The site on this bacterial MIP18 family-like domain-containing protein posed a mixed chemical problem. Acidic side chains lined a helix, with leucines and exposed loop backbone close by, so a nanobody had to cover nonpolar surface while compensating polar groups for the water they lost. All structures and binding outcomes here were computed, and none was measured.

Target sequence: MTDPVDSAAVLAALSTVSDPEHGINIVDLGLVYGVDVAPGQVTVRLTLTSPGCPMGNLILGDAEEAVQGVVAPGTVVDLELVWEPPWGPERMSDAAKQHFGWD

Starting nanobody: EVQLVESGGGVVQPGGSLRLSCAASGFTVSDYNMYWYRQAAGIERELIASIRSTGRTRYVDSVKGRFTISRDNSENTMYLQMNSLRAEDTGLYYCAARNFNRPDNKRYWGQGTLVTVSS

In silico complex, binder last:
Amino acid sequence: MTDPVDSAAVLAALSTVSDPEHGINIVDLGLVYGVDVAPGQVTVRLTLTSPGCPMGNLILGDAEEAVQGVVAPGTVVDLELVWEPPWGPERMSDAAKQHFGWD
Amino acid sequence: EVQLVESGGGVVQPGGSLRLSCAASGFTVSDYNMYWYRQAAGIERELIASIRSTGRTRYVDSVKGRFTISRDNSENTMYLQMNSLRAEDTGLYYCAARNFNRPDNKRYWGQGTLVTVSS
Repeated sequence: MTDPVDSAAVLAALSTVSDPEHGINIVDLGLVYGVDVAPGQVTVRLTLTSPGCPMGNLILGDAEEAVQGVVAPGTVVDLELVWEPPWGPERMSDAAKQHFGWD
Repeated sequence: EVQLVESGGGVVQPGGSLRLSCAASGFTVSDYNMYWYRQAAGIERELIASIRSTGRTRYVDSVKGRFTISRDNSENTMYLQMNSLRAEDTGLYYCAARNFNRPDNKRYWGQGTLVTVSS
């Protein structure tokens, strides 16, 4: 008997994904804008710290892999890269802001 | 224009092997994350293997140890070597490609190649 994937499990998986430029996971960095779980589908809306980030394919590929690892086989995993609203340092977790000395 | 064309499908007995090819045009395969999906009758298309632009590979448990994904940058082609085939591997096999740095952020699909494992 298997329960459906919930958003907390998806967020935990995403917390294992690091932005190698900043050395912090993408959830604490504020890159995850949303997680929508529906029967048979998980959609994650993500951003990057800038549109010119050369690491985007690596980061989002790692995120896709991490989410695929915690959902049932056959679940559609879709990652949407979004740019609105633009990321800013205010989106980081309180712990991450303290770590980088940001306010 | 981006195109993906699969080939190599066919009919094979259980325990047999097939090698699928995914020829790409309009982009360089080493710049994209590339994927193999399969779709059995009455089931949603499912991811079975991936090779990332970095070269890292990943497999679902049902194919791990039997299938090997690879690419040949000189031929701009991705492959899926399928060994120890089983009846439940029967389905339509699609390749897909995505580069999250592209402005359209779009997953591109091939037309699919049919694999039938029949005794």

Numbering is sequential along each chain and follows no antibody scheme.

## Trial 1: R107→W

R107, in the nanobody's CDR3, formed a salt bridge with target E64. Tryptophan there seemed to hurt predicted binding. No reliable pose emerged, but losing the charge pair was the likely cost.

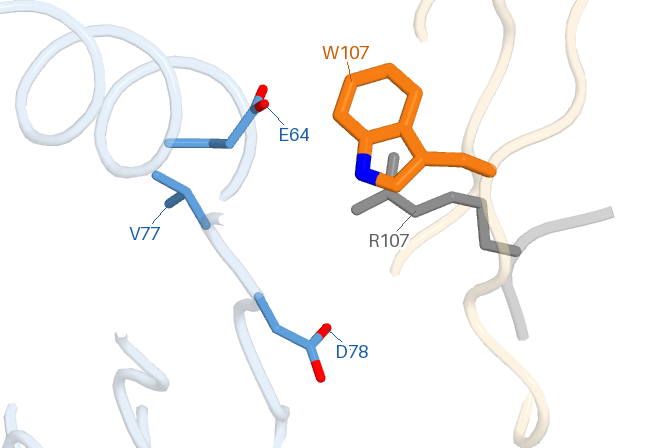
R107→W near target E64, V77 and D78, with the old side chain gray, the new one orange and target residues blue. Dashes in these pictures mark polar contacts in a single prediction; only those that persist from model to model count as bonds in the text.

## Trial 2: S53→H

S53 in CDR2 hydrogen-bonded to target N57. Against the incumbent, still the starting design, histidine was predicted to be far worse. Its placement was uncertain, though a ring may not fit where a small hydroxyl did.

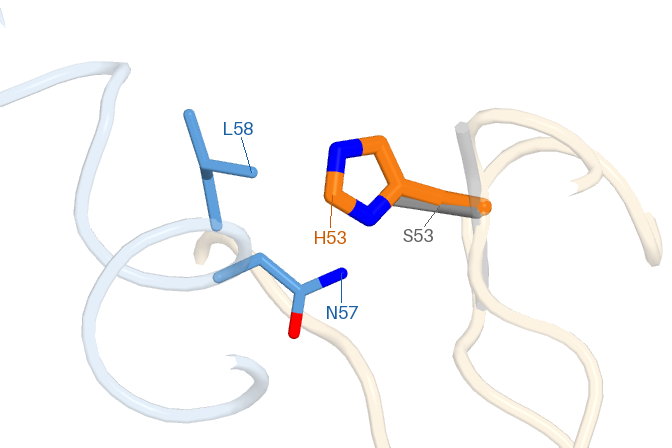
S53→H laid onto the incumbent's pose, beside target N57 and L58.

## Trial 3: N99→Q + F100→L

In CDR3, N99 grazed target N57, while F100 bonded to it through the backbone and lay against target N57, L60 and L79. Swapped into the incumbent, the pair impaired predicted binding and left the pose unresolved. Leucine may have covered the patch less well, but glutamine could also have been responsible.

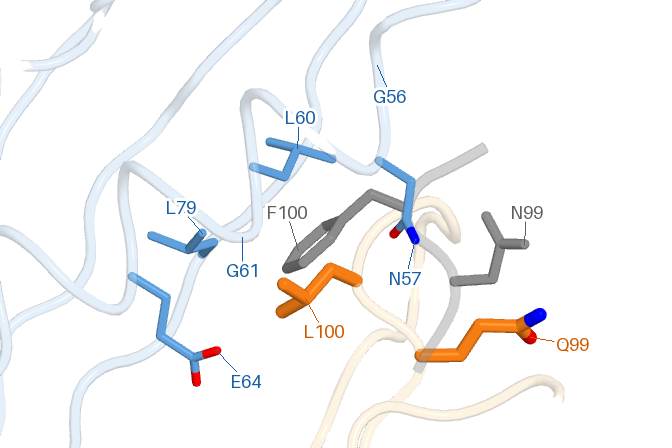
N99→Q + F100→L near target N57, L60 and L79.

## Trial 4: S53→M

Methionine replaced the hydroxyl that bonded to target N57. In a word, the prediction was worse. There was no dependable pose, but both replacements suggested that bulk was unwelcome here, with flexible methionine perhaps easier to accommodate than histidine.

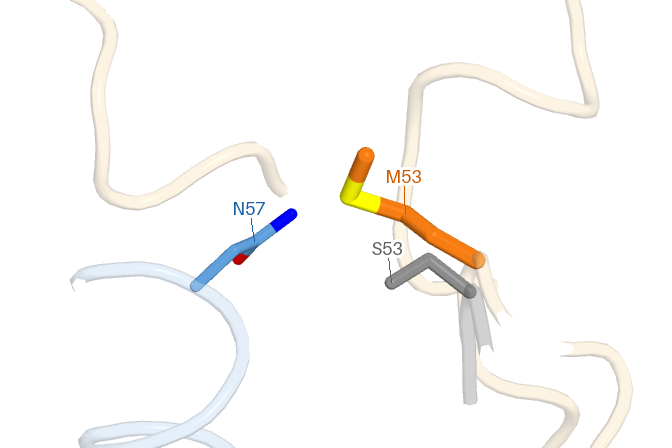
S53→M beside target N57.

## Trial 5: T54→Y + N105→H

T54 in CDR2 had no steady contact, and N105 in CDR3 only brushed target L81. The pair seemed to help predicted binding and was carried forward. Y54 rested on target L58 and hydrogen-bonded to target D62, while H105 packed against target L81. Nanobody R52 and N101 also gained bonds to the backbone of target N57 and C53, respectively. Tyrosine's ring and hydroxyl plausibly suited a leucine beside a carboxylate, though this trial did not separate the mutations.

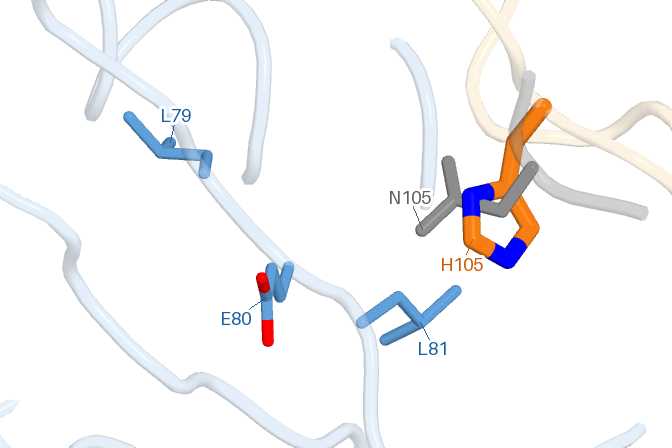
N105→H near target L79, E80 and L81.

## Trial 6: R58→K + N101→T

R58 in CDR2 leaned on target E65. N101 in CDR3 bonded to the backbone of target C53 and N57 and touched target G56. Relative to the new incumbent, the variant was computed to be far worse, with no trustworthy pose. Lysine kept the charge, so I suspected the loss of arginine's shape, asparagine's amide, or both.

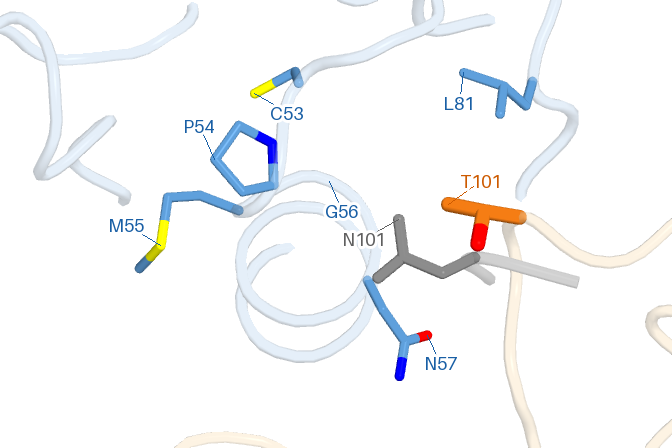
N101→T near target C53, G56 and N57.

## Trial 7: F100→R + N101→D

F100 covered target N57, L60 and L79, and N101 bonded to the target backbone. Introduced together, the mutations severely impaired modelled binding. The geometry was unclear, but burying charges beside leucines and backbone carbonyls would probably be costly.

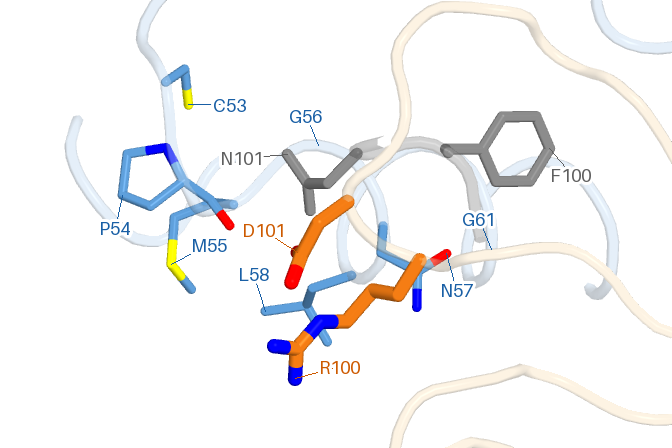
F100→R + N101→D laid onto the incumbent's pose, near target C53, G56 and N57.

## Trial 8: R58→G + N99→V

Nanobody R58 lay against target E65, and N99 against target N57. The predicted verdict was far worse, and no convincing complex emerged. Glycine removed a cation from the acidic helix and valine removed an amide, either of which might explain the loss.

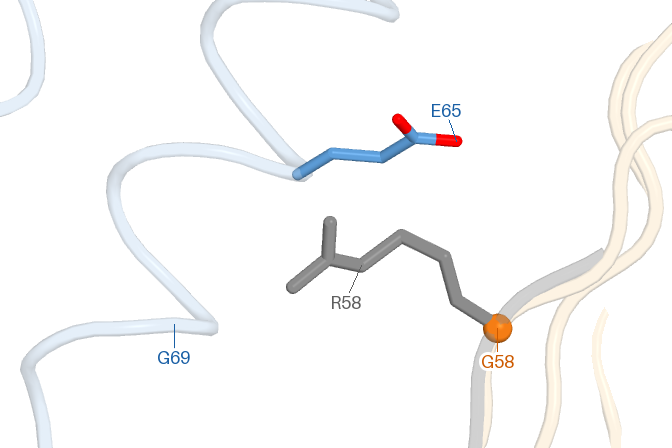
R58→G laid onto the incumbent's pose, near target E65 and G69.

## Trial 9: N33→Y

N33 in CDR1 hydrogen-bonded to target N57. Tyrosine appeared to hurt predicted binding badly. Its contacts could not be assigned, but the large ring probably crowded a closely fitted polar contact.

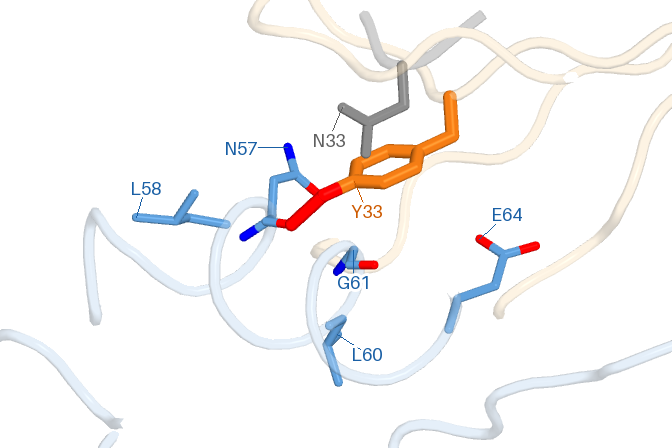
N33→Y near target N57, G61 and E64.

## Trial 10: Y54→V + F100→S

Y54 engaged target L58 and D62, while F100 covered target N57, L60 and L79. Compared with the incumbent, the pair was predicted to be far worse and gave no settled pose. Removing both rings presumably sacrificed much of the nonpolar contact, in unknown shares.

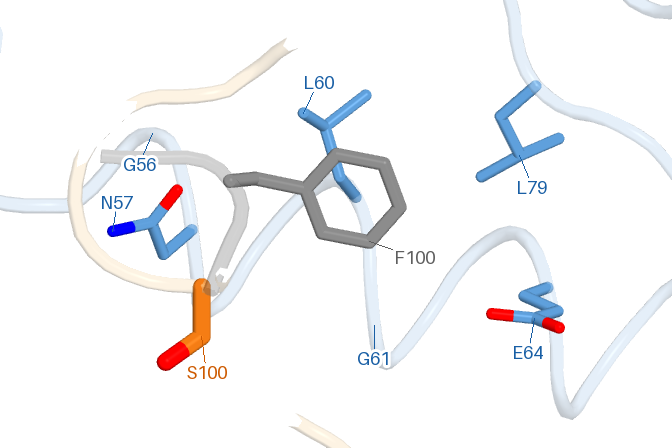
F100→S near target N57, L60 and L79.

## Trial 11: R98→Q + N101→D

R98 in CDR3 paired with target D78 and bonded to the backbone of target L79, while N101 held the backbone of target C53 and N57. Placed in the incumbent, the mutations sharply weakened predicted binding. Without a reliable pose, I could only infer that losing a cation and adding an anion suited this acidic surface poorly.

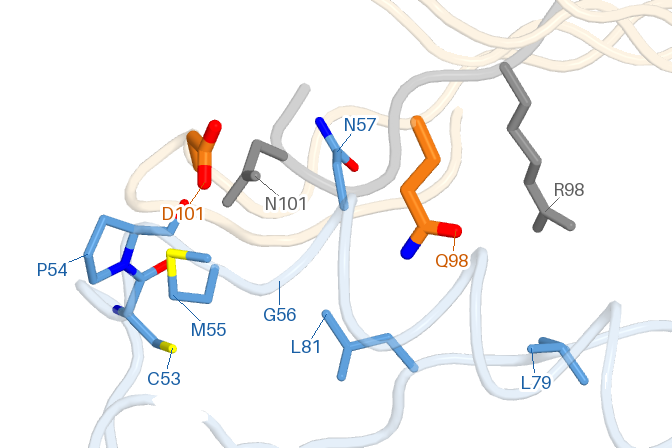
R98→Q + N101→D near target C53, N57 and L79.

## Trial 12: F100→W + K106→R

F100 sat against target N57, L60 and L79, whereas K106, also in CDR3, had no steady partner. In a word, the prediction was better, and this variant became the incumbent. W100 kept phenylalanine's contacts and reached target L81, although nanobody R98 lost its bond to the target L79 backbone. R106 made no steady contact either, so the larger ring was the likelier cause, though it was not tested alone.

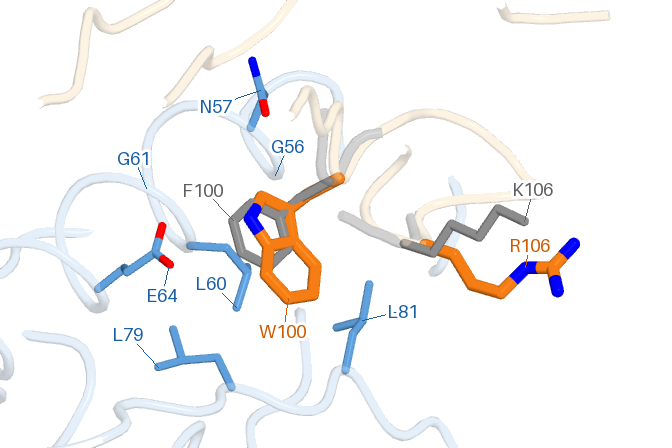
F100→W + K106→R, with target N57, L60, L79 and L81.

## Trial 13: N99→R

Nanobody N99 rested against target N57. Arginine seemed to do great harm to predicted binding, leaving the pose uncertain. Even on an acidic target, a long cation may have found neither room nor a partner here.

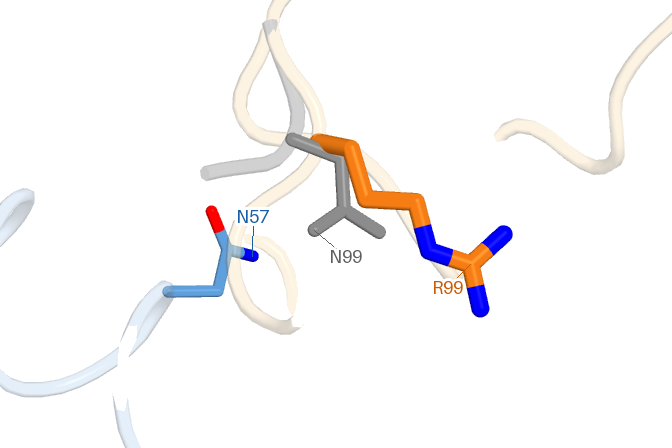
N99→R laid onto the incumbent's pose, beside target N57.

## Trial 14: W100→F + N101→D

W100 spanned target N57, L60, L79 and L81, and N101 bonded to the backbone of target C53, G56 and N57. Against the incumbent, the computed result was far worse. F100 touched target G61 but no longer reached L81. D101 kept the bonds to target G56 and N57 but lost C53. These modest changes hardly explained so large a drop, and desolvating the carboxylate may have added to it.

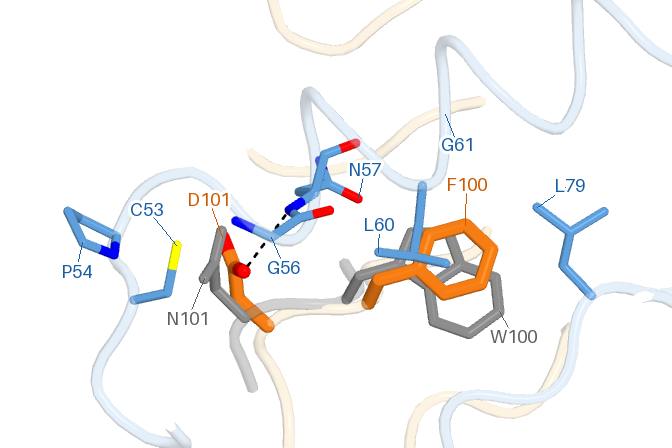
W100→F + N101→D near target C53, N57, L60 and L79.

## Trial 15: N33→Q + R107→S

N33 bonded to target N57, and R107 paired with target E64. Swapped into the incumbent, the mutations reduced predicted binding. Q33 bonded to target E64 instead, and S107 had no steady contact. Nanobody N99 traded packing for a hydrogen bond with target N57, W100 picked up target G56, N101 exchanged target C53 for P54, and Y54 lost its bond to target D62. Either the missing salt bridge or the longer amide could have been the cost.

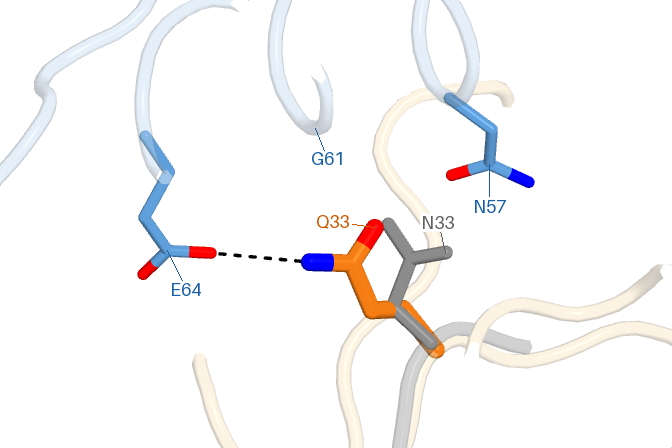
N33→Q near target N57, G61 and E64.

## Trial 16: N33→D + R98→Y

N33 bonded to target N57, while R98 by now only skimmed target N57 and L79. Put briefly, the prediction was far worse. No pose was credible, but a more negative binding face or an awkward ring might have been responsible.

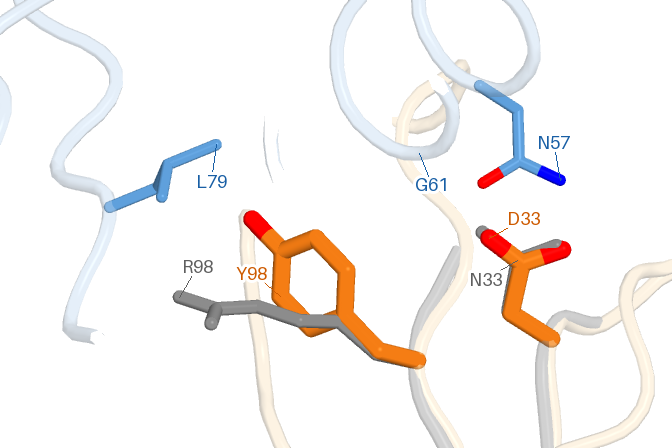
N33→D + R98→Y laid onto the incumbent's pose, near target N57, G61 and L79.

## Trial 17: H105→N

H105 packed against target L81. Restoring the starting asparagine seemed to help predicted binding, and the mutation was kept. N105 scarcely reached that leucine, but nanobody R98 regained its bond to the target L79 backbone. With W100 also contacting target L81, a smaller neighbour may have eased crowding.

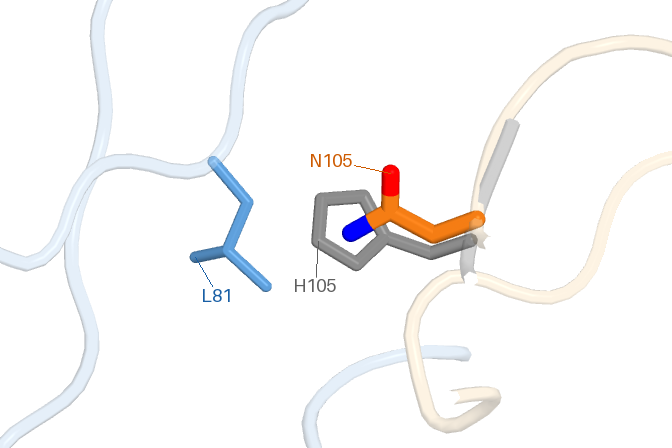
H105→N beside target L81.

## Trial 18: N33→L

Leucine replaced the similarly sized amide that bonded to target N57. Against the incumbent, it was predicted to be worse. L33 touched that residue without bonding to it, while nanobody D31 (through its backbone) and N99 gained bonds to it, and W100 reached target G56. N99 lost its packing, and the bonds from Y54 to target D62 and N101 to target C53 disappeared. Size alone apparently could not maintain the polar network.

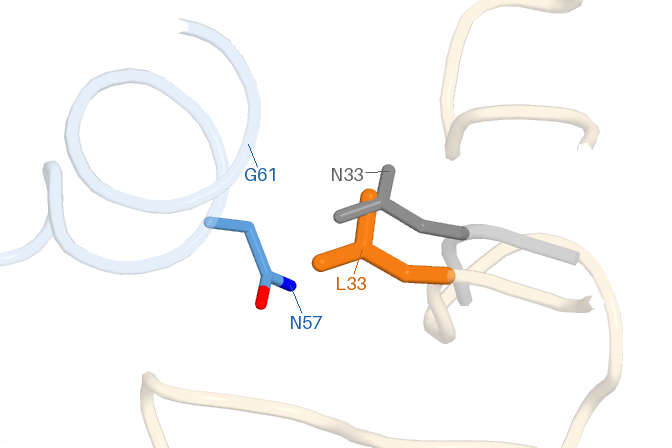
N33→L near target N57 and G61.

## What the predictions favored

The best variant came from trial 17 and carried T54→Y + F100→W + K106→R. It was predicted to bind far better than the start, with moderate confidence in its modelled interface.

Final nanobody: EVQLVESGGGVVQPGGSLRLSCAASGFTVSDYNMYWYRQAAGIERELIASIRSYGRTRYVDSVKGRFTISRDNSENTMYLQMNSLRAEDTGLYYCAARNWNRPDNRRYWGQGTLVTVSS

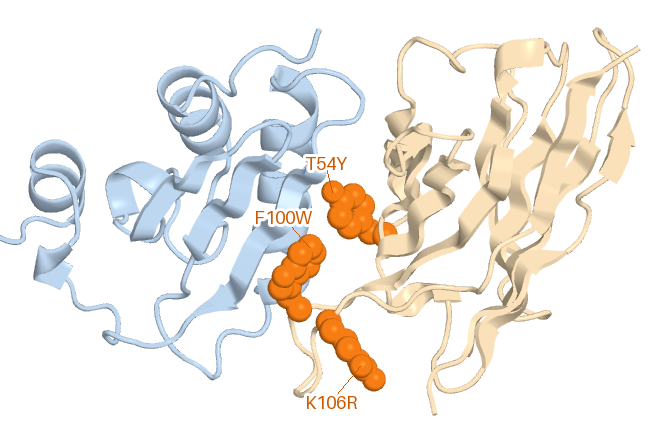
The final complex, with the target pale blue, the nanobody pale orange and side chains that differ from the start as orange spheres.

The predictions favored compact, neutral, polar side chains around target N57 and the adjoining backbone, supplied by nanobody N33, S53, N99 and N101. Aromatics flanked this centre, with W100 on target L60, E64 and L81, and Y54 bridging target L58 and D62. Along the acidic helix, nanobody R52, R56 and R58 paired with target D62 or E65, while R107 and Y35 engaged target E64. Nanobody R98 held the backbone of target L79.

They disfavored bulk at nanobody positions 33, 53 and 99, a nonpolar residue at 33, and tryptophan in place of R107. Variants with a nonaromatic residue at 100, aspartate or threonine at 101, or no arginine at 58 or 98 also fared poorly, although those mutations were only tried alongside others.